Biochemist: The target is a FeoA family protein from Spirochaetaceae.

Target sequence: MCTLDRLSAGCRGVIDSLQGGNGFISRVSAIGFTPDTVVTMVSRRGRGPVLVWLRDSEVALGRGEAAKITVREVL

Starting nanobody, numbered sequentially along the chain: QVQLQESGGGLVQAGGSLRLSCAASGSYSSISEMGWYRQAPGKQREFVAISGKNGTVTAGSVKGRFTISRDNAKNTVYLQMNSLEPEDTAVYYCNVLIRGGDYWGQGTQVTVSA

Predicted complex (target, then binder):
């Protein structure tokens, strides 16, 4: 288990849980960050946003946002 | 159940090209994603390229050299590998993501000699 911002580049995770306020959870869930969804870390550089692949799309998240998403690393 | 058959691996000199194929067969619902992953000795398996229904993503380390394509009618995914380097040596695995399951091929060895 780790937060999404700590998933290594090139690795796959499965979303376990979301934390934060209702507005945040509602917004990222609508994008597709929901439990049991597969996510792949595309790019993680420095302290800037992370770029992930999820549900047929590349999605950018701030590090603080990604830190609120817990994943099981499966690769 | 899904069966995956990879082909196209082998030994090639640096600068050469290979084309990998992976055909999915068996009893399954619609396929969400098909992709290629690789694992070099002593390293973790890493994604190489993924093809979803509407788009693709390719790992930065191989972008511009490797191209994924997909034939939905045949449920087959391809990886065109150009300008191969010794660092591309790995076992390449086909992966298929279906509702209810995540399926992997047996792997095909790609060896790039200097």
């Amino acid at each position: 288990m780790c937060t999404l911002d700590r998933l290594s580049a090139g690795c796959r995770g499965v979303i376990d849980s979301l934390q934060g306020g209702n507005g945040f959870i509602s917004r990222v869930s609508a994008i597709g960050f929901t439990p049991d969804t597969v996510v792949t870390m595309v790019s993680r550089r420095g302290r800037g946003p992370v770029l992930v692949w999820l549900r047929d799309s590349e999605v950018a998240l701030g590090r603080g946002e990604a830190a609120k998403i817990t994943v099981r690393e499966v690769l | 159940q899904v069966q995956l058959q990879e082909s196209g691996g082998g030994l090639v000199q640096a600068g050469g090209s290979l084309r990998l194929s992976c055909a999915a067969s068996g009893s399954y619902s619609s396929i969400s994603e098909m992709g290629w992953y690789r694992q070099a000795p002593g390293k973790q398996r890493e994604f190489v390229a993924i093809s979803g229904k509407n788009g693709t993503v390719t790992a930065g380390s191989v972008k511009g050299r490797f191209t994924i394509s997909r034939d939905n009618a045949k449920n087959t995914v391809y990886l065109q590998m150009n300008s191969l380097e010794p660092e591309d040596t790995a076992v390449y695995y086909c992966n298929v993501l279906i509702r209810g399951g995540d399926y992997w091929g047996q792997g095909t060895q790609v060896t790039v000699s200097a």

Structural biologist: All the structures and binding effects here are computed, and none is measured.

Biochemist: The first mutant is N54P+L97V+D102N. Binder N54, in CDR2, hydrogen-bonds to target D56. In CDR3, L97 rests on target V38 and D102 forms a salt bridge with target R12. Does binding get worse or better?

Structural biologist: Worse, most likely, with no reliable pose predicted. Proline lacks asparagine's hydrogen-bonding groups, valine has less reach, and N102 has no charge. Any of these could matter. The starting design remains the incumbent.

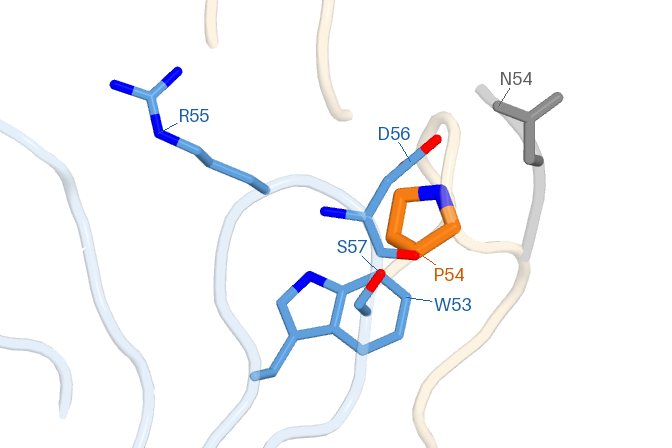
N54P is overlaid on the earlier pose near target W53, R55 and D56, with the old side chain gray, the new one orange and target residues blue. These views use one predicted model apiece and draw its polar contacts as dashes; some don't hold up in repeat predictions, and the text doesn't count them.

Biochemist: N54T+T56G+V57L lies within CDR2. Besides binder N54, it replaces T56, which grazes target W53, and V57, which sits against target V42, W53 and E58. Which direction does binding move?

Structural biologist: Downward, by prediction, and the placement is uncertain. Threonine may not reproduce the bonds to target D56, and glycine may loosen the loop.

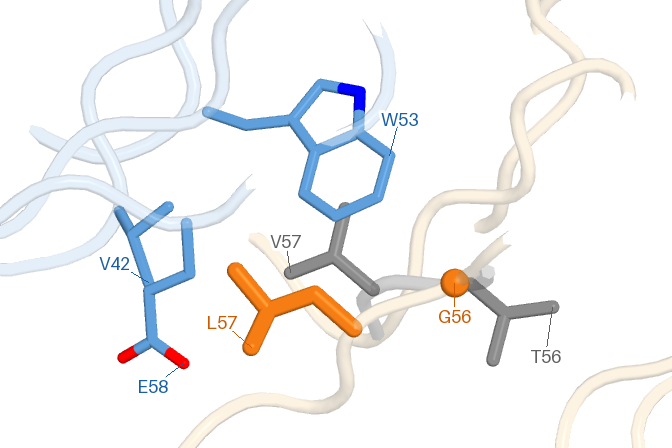
V57L and T56G are shown with target V42, W53 and E58.

Biochemist: G52D+N54R+T56I+D102K changes binder G52, which brushes target W53 and D56, along with N54, T56 and the salt-bridging D102. What's the likely effect?

Structural biologist: Likely a loss in binding, without a dependable pose. Charge repulsion is a plausible cause, since it puts an acid near target D56 and a lysine near target R12.

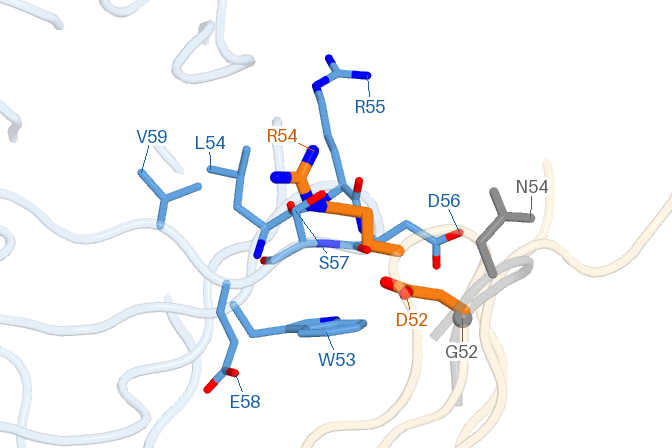
N54R and G52D are overlaid on the earlier pose beside target W53 through V59.

Biochemist: N54H+V57W puts rings where the binder bonds to target D56 and leans on target V42, W53 and E58. Worse or better?

Structural biologist: Worse, most likely, and no clear complex emerges. Histidine may misalign the hydrogen bonds, or tryptophan may fit poorly. The two effects can't be separated.

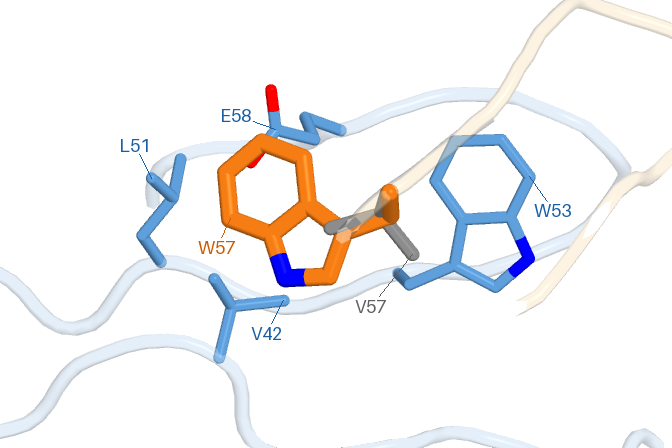
V57W is overlaid on the earlier pose among target V42, L51, W53 and E58.

Biochemist: In E33W+I50V+N95S+D102N, the outgoing E33 of CDR1 hydrogen-bonds to target W53, and I50 lies against target T40 and W53. Binder N95 and D102 both hold target R12. Which way does binding go?

Structural biologist: Downward, in the prediction, with no trustworthy pose. Removing two acids and shortening N95 probably leaves target R12 and W53 short of polar partners.

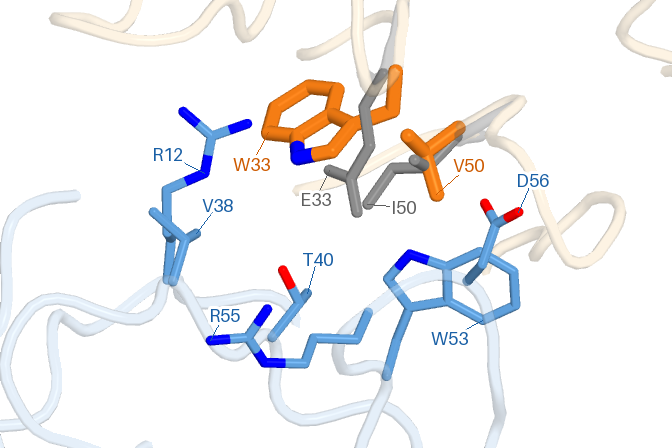
E33W and I50V are overlaid on the earlier pose near target R12, V38, T40 and W53.

Biochemist: Next is Y28T+G52S+D102E. Binder Y28 has no lasting contact, G52 skims target W53 and D56, and D102 pairs with target R12. What effect is expected?

Structural biologist: Likely a loss, again with an unresolved pose. The contacts don't explain it, since glutamate keeps the charge. CDR2 may need glycine's flexibility at 52.

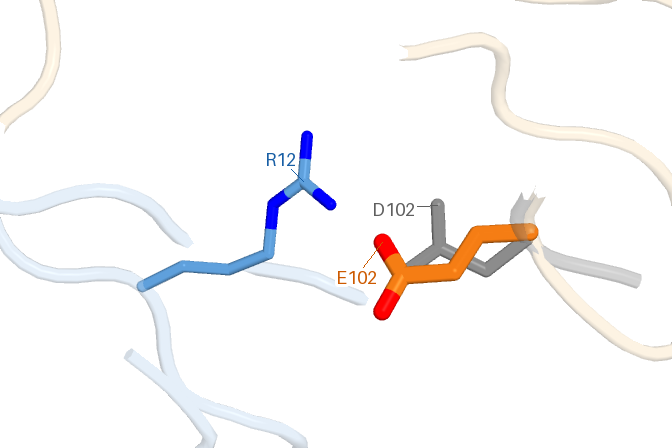
D102E is overlaid on the earlier pose beside target R12.

Biochemist: E33D+G55S+V57Y+D102E alters the acids facing target W53 and R12. It also replaces binder G55, which only brushes target W53 and D56, and V57, on target V42, W53 and E58. Does binding get worse or better?

Structural biologist: Far better, most likely, making this the incumbent. Binder D33 keeps the hydrogen bond to target W53 and adds a salt bridge to R12. Binder S55 nestles against target D56 and hydrogen-bonds with it, including to its backbone. Y57 keeps valine's contacts and reaches target L51, while E102 keeps its salt bridge and meets target V74.

In the framework, binder Y37 trades its bond to target R12 for one to the backbone of target G10, and binder F47 stops packing against G10. Broader hydrophobic coverage and extra polar links probably both help, but no single swap can take the credit.

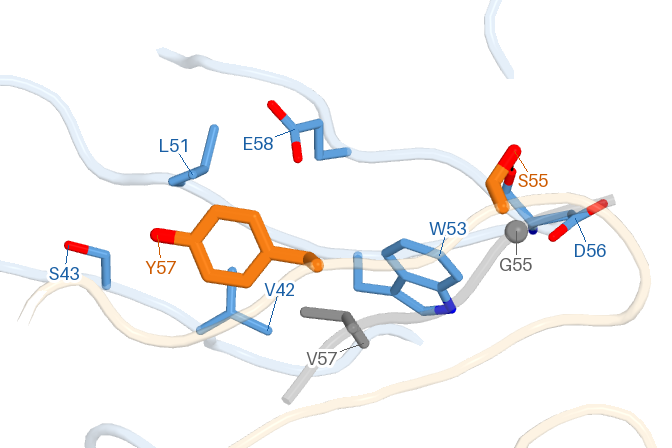
V57Y and G55S are shown with target V42, L51, W53, D56 and E58.

Biochemist: On that incumbent, D33W+N54Y replaces the acid linking target R12 and W53 and the asparagine bonded to target D56. Which direction does binding move?

Structural biologist: Sharply downward, by prediction, with no credible pose. Large aromatics probably can't supply the close polar pairing at these sites. Every mutant replacing binder N54 has fared worse, though always with other swaps present.

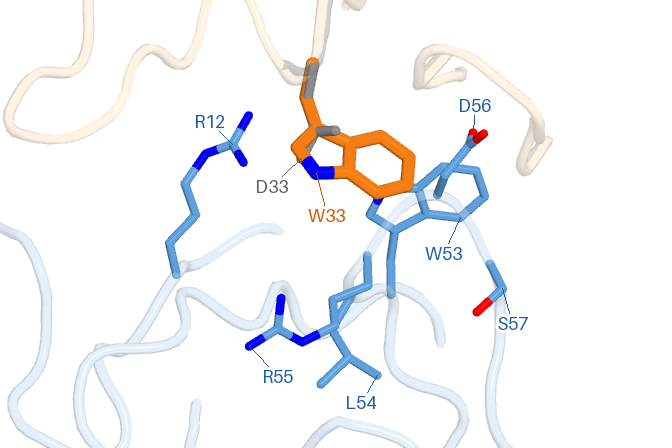
D33W is overlaid on the earlier pose near target R12 and W53 through S57.

Biochemist: With G52N+K53N, the binder loses G52, lightly touching target W53 and D56, and K53, whose backbone bonds to target D56. What's the likely effect?

Structural biologist: Likely a large loss, and the pose is undetermined. Asparagine could make the same backbone bond, so I suspect a changed loop shape, or the loss of a positive charge near target D56.

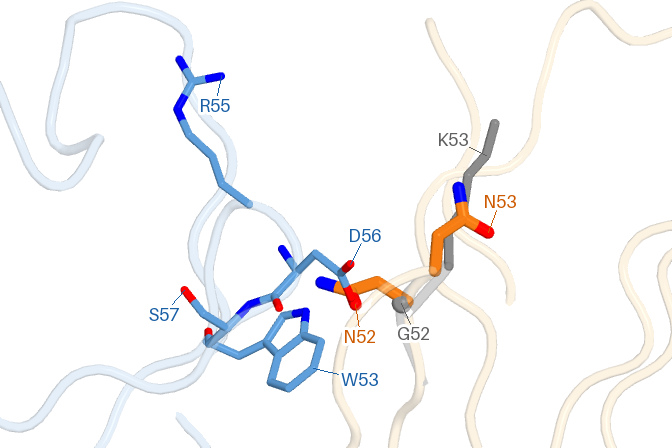
G52N and K53N are overlaid on the earlier pose near target W53, R55, D56 and S57.

Biochemist: Consider G52Y+S55T+T56S+L97Y. Binder G52 and T56 graze target W53, S55 bonds to target D56, and L97 now lies against target R12 and V38. Worse or better?

Structural biologist: Much worse, most likely, with no convincing placement. The serine and threonine exchanges look mild, so crowding by either tyrosine is my first guess.

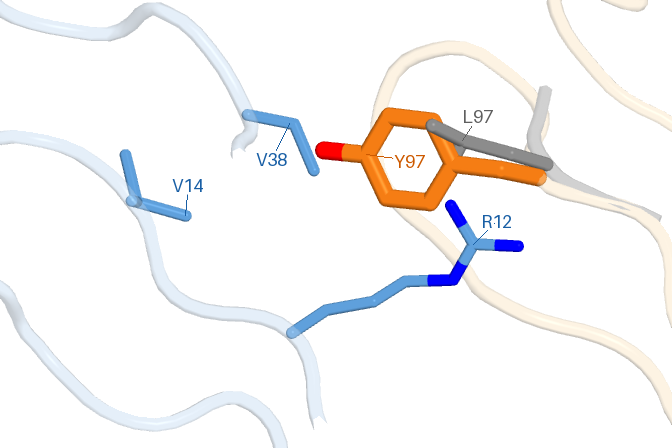
L97Y is overlaid on the earlier pose near target R12, V14 and V38.

Biochemist: S29D+R99G+G100T changes one CDR1 residue and two in CDR3, none in steady contact with the target. Which way does binding move?

Structural biologist: Strongly upward, by prediction, so these swaps join the incumbent. Binder T100 settles on target V14 and V38, G99 brushes V38, and E102 now also packs against target R12. D29 still has no stable contact. Threonine's methyl group plausibly suits the two valines, and losing an arginine may ease the approach to target R12, though neither effect is isolated.

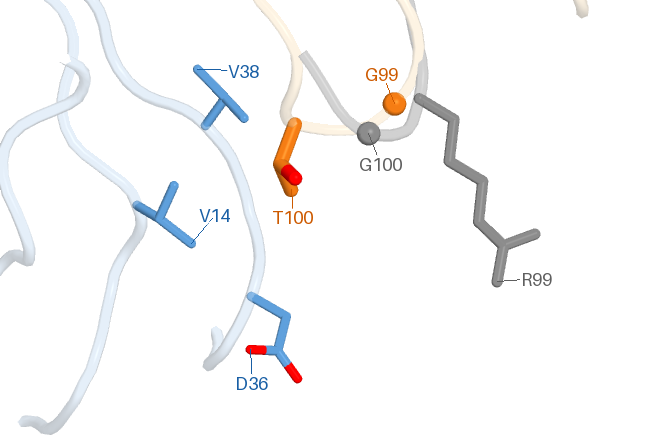
G100T and R99G are shown near target V14, D36 and V38, with the old binder overlaid on the new pose.

Biochemist: Next comes I50V+E102Q. Binder I50 rests on target W53, while E102 forms its salt bridge with target R12 and packs against R12 and V74. What effect is expected?

Structural biologist: Likely a gain in binding, and this becomes the incumbent. Binder V50 still rests on target W53. Q102 keeps the packing, exchanges the salt bridge for a hydrogen bond to target R12, and adds bonds to the backbone of target V74 and L75.

An amide can both donate and accept hydrogen bonds, which may outweigh the lost charge while binder D33 still pairs with R12. Valine could contribute too. I50V also appeared in an earlier losing mutant, so a group's outcome doesn't settle the worth of each swap.

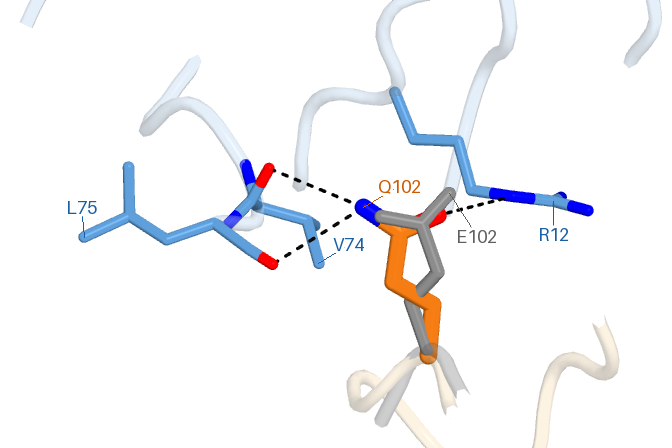
E102Q is shown with target R12, V74 and L75.

Biochemist: What about V50I+G52Y+S55Y+L97I? Binder V50 and S55 pack on target W53, S55 also bonds to target D56, G52 skims both, and L97 lies on target R12 and V38. Does binding get worse or better?

Structural biologist: Far worse, most likely, with no reliable pose. Isoleucine at 50 was tolerated before, so suspicion falls mainly on two tyrosines crowding CDR2 and displacing serine's hydrogen bonds.

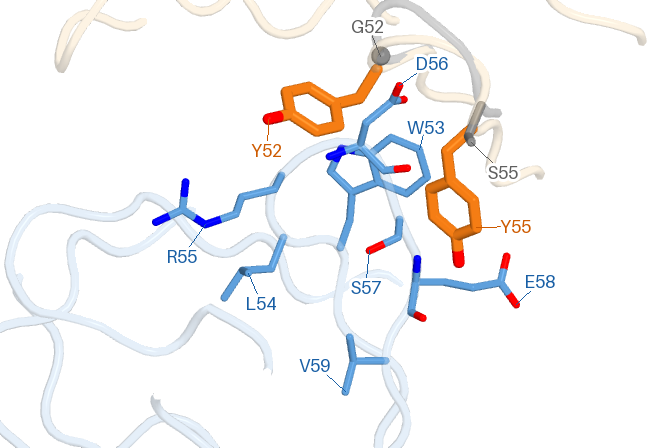
S55Y and G52Y are overlaid on the earlier pose beside target W53 through V59.

Biochemist: G52Q+Y57D replaces the binder glycine beside target W53 and D56, and the tyrosine covering target V42, L51, W53 and E58. Which direction does binding move?

Structural biologist: Steeply downward, in the prediction, and no clear complex forms. Aspartate would uncover a hydrophobic patch and bring negative charge near target E58. Losing G52 may add to that, as every mutant replacing it has done worse.

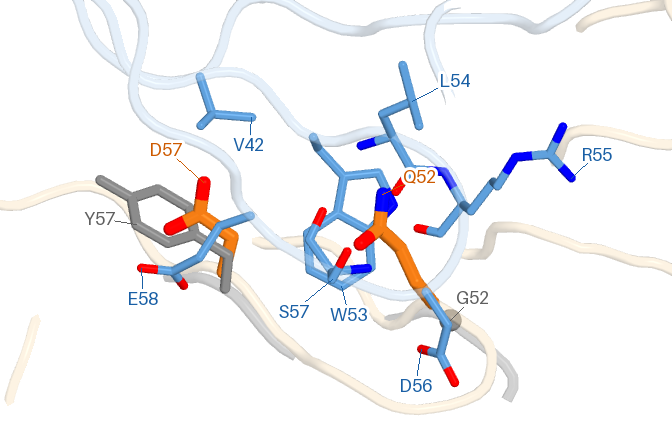
Y57D and G52Q are overlaid on the earlier pose near target V42 and W53 through E58.

Biochemist: Take D33R+S55R+G99R+T100S. Binder D33 holds target R12 and W53, S55 engages target W53 and D56, G99 grazes target V38, and T100 sits on target V14 and V38. What's the likely effect?

Structural biologist: Likely a large loss, with the placement in doubt. Arginine at 33 would face target R12 with like charge. Arginine may also be too long at 55, and serine at 100 lacks threonine's methyl group.

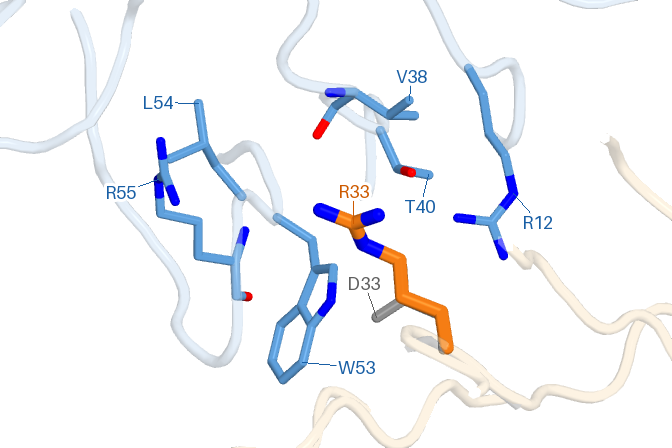
D33R is overlaid on the earlier pose near target R12, V38, T40 and W53.

Biochemist: In T56I+L97D, the outgoing T56 lightly touches target W53 and E58, and L97 packs against target R12 and V38. Worse or better?

Structural biologist: Much worse, most likely, without a dependable pose. Aspartate might seem a partner for target R12, but this position probably needs leucine's shape and nonpolar surface against V38. T56I may share the blame.

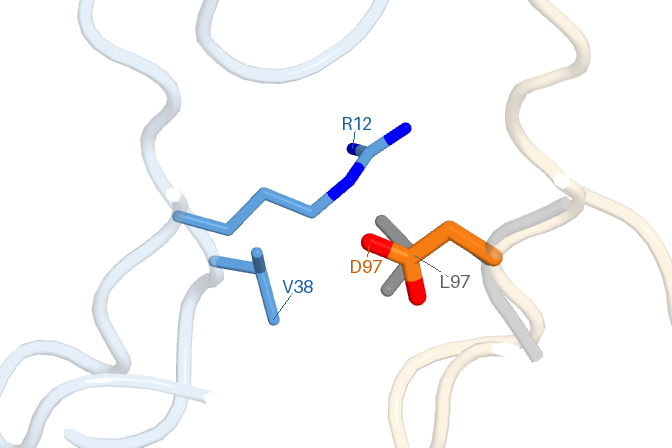
L97D is overlaid on the earlier pose beside target R12 and V38.

Biochemist: Which design is best overall?

Structural biologist: The incumbent carrying S29D+E33D+I50V+G55S+V57Y+R99G+G100T+D102Q. It is predicted to bind far better than the start, with a confidently modelled interface.

Final sequence: QVQLQESGGGLVQAGGSLRLSCAASGSYDSISDMGWYRQAPGKQREFVAVSGKNSTYTAGSVKGRFTISRDNAKNTVYLQMNSLEPEDTAVYYCNVLIGTGQYWGQGTQVTVSA

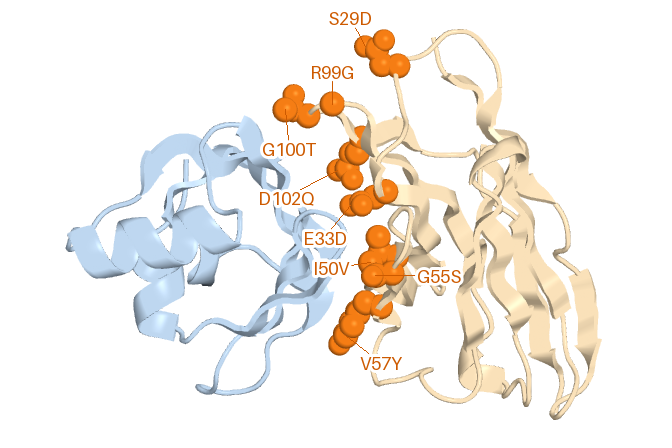
The final complex shows the target in pale blue, the binder in pale orange and side chains that differ from the start as orange spheres.

Biochemist: What does this target want from a binder?

Structural biologist: The predictions favor polar partners around target R12: a short acid at binder 33, asparagine at 95, and glutamine at 102, which also reaches the backbone of target V74 and L75. Target D56 is held by the backbone of binder 53 to 55 and by the small polar side chains of N54 and S55.

For the hydrophobic surfaces, they favor tyrosine at binder 57 over target V42, L51 and W53, valine at 50 against W53, leucine at 97 on V38, and threonine at 100 on V14 and V38. The binder's framework adds Y37 against target G10 and F47 against target V42.

They argue against replacing binder G52 or N54, adding bulk at 33 or 55, placing positive charge near target R12, and putting acids at 57 or 97. Those cautions come from combined swaps, so each is an inference.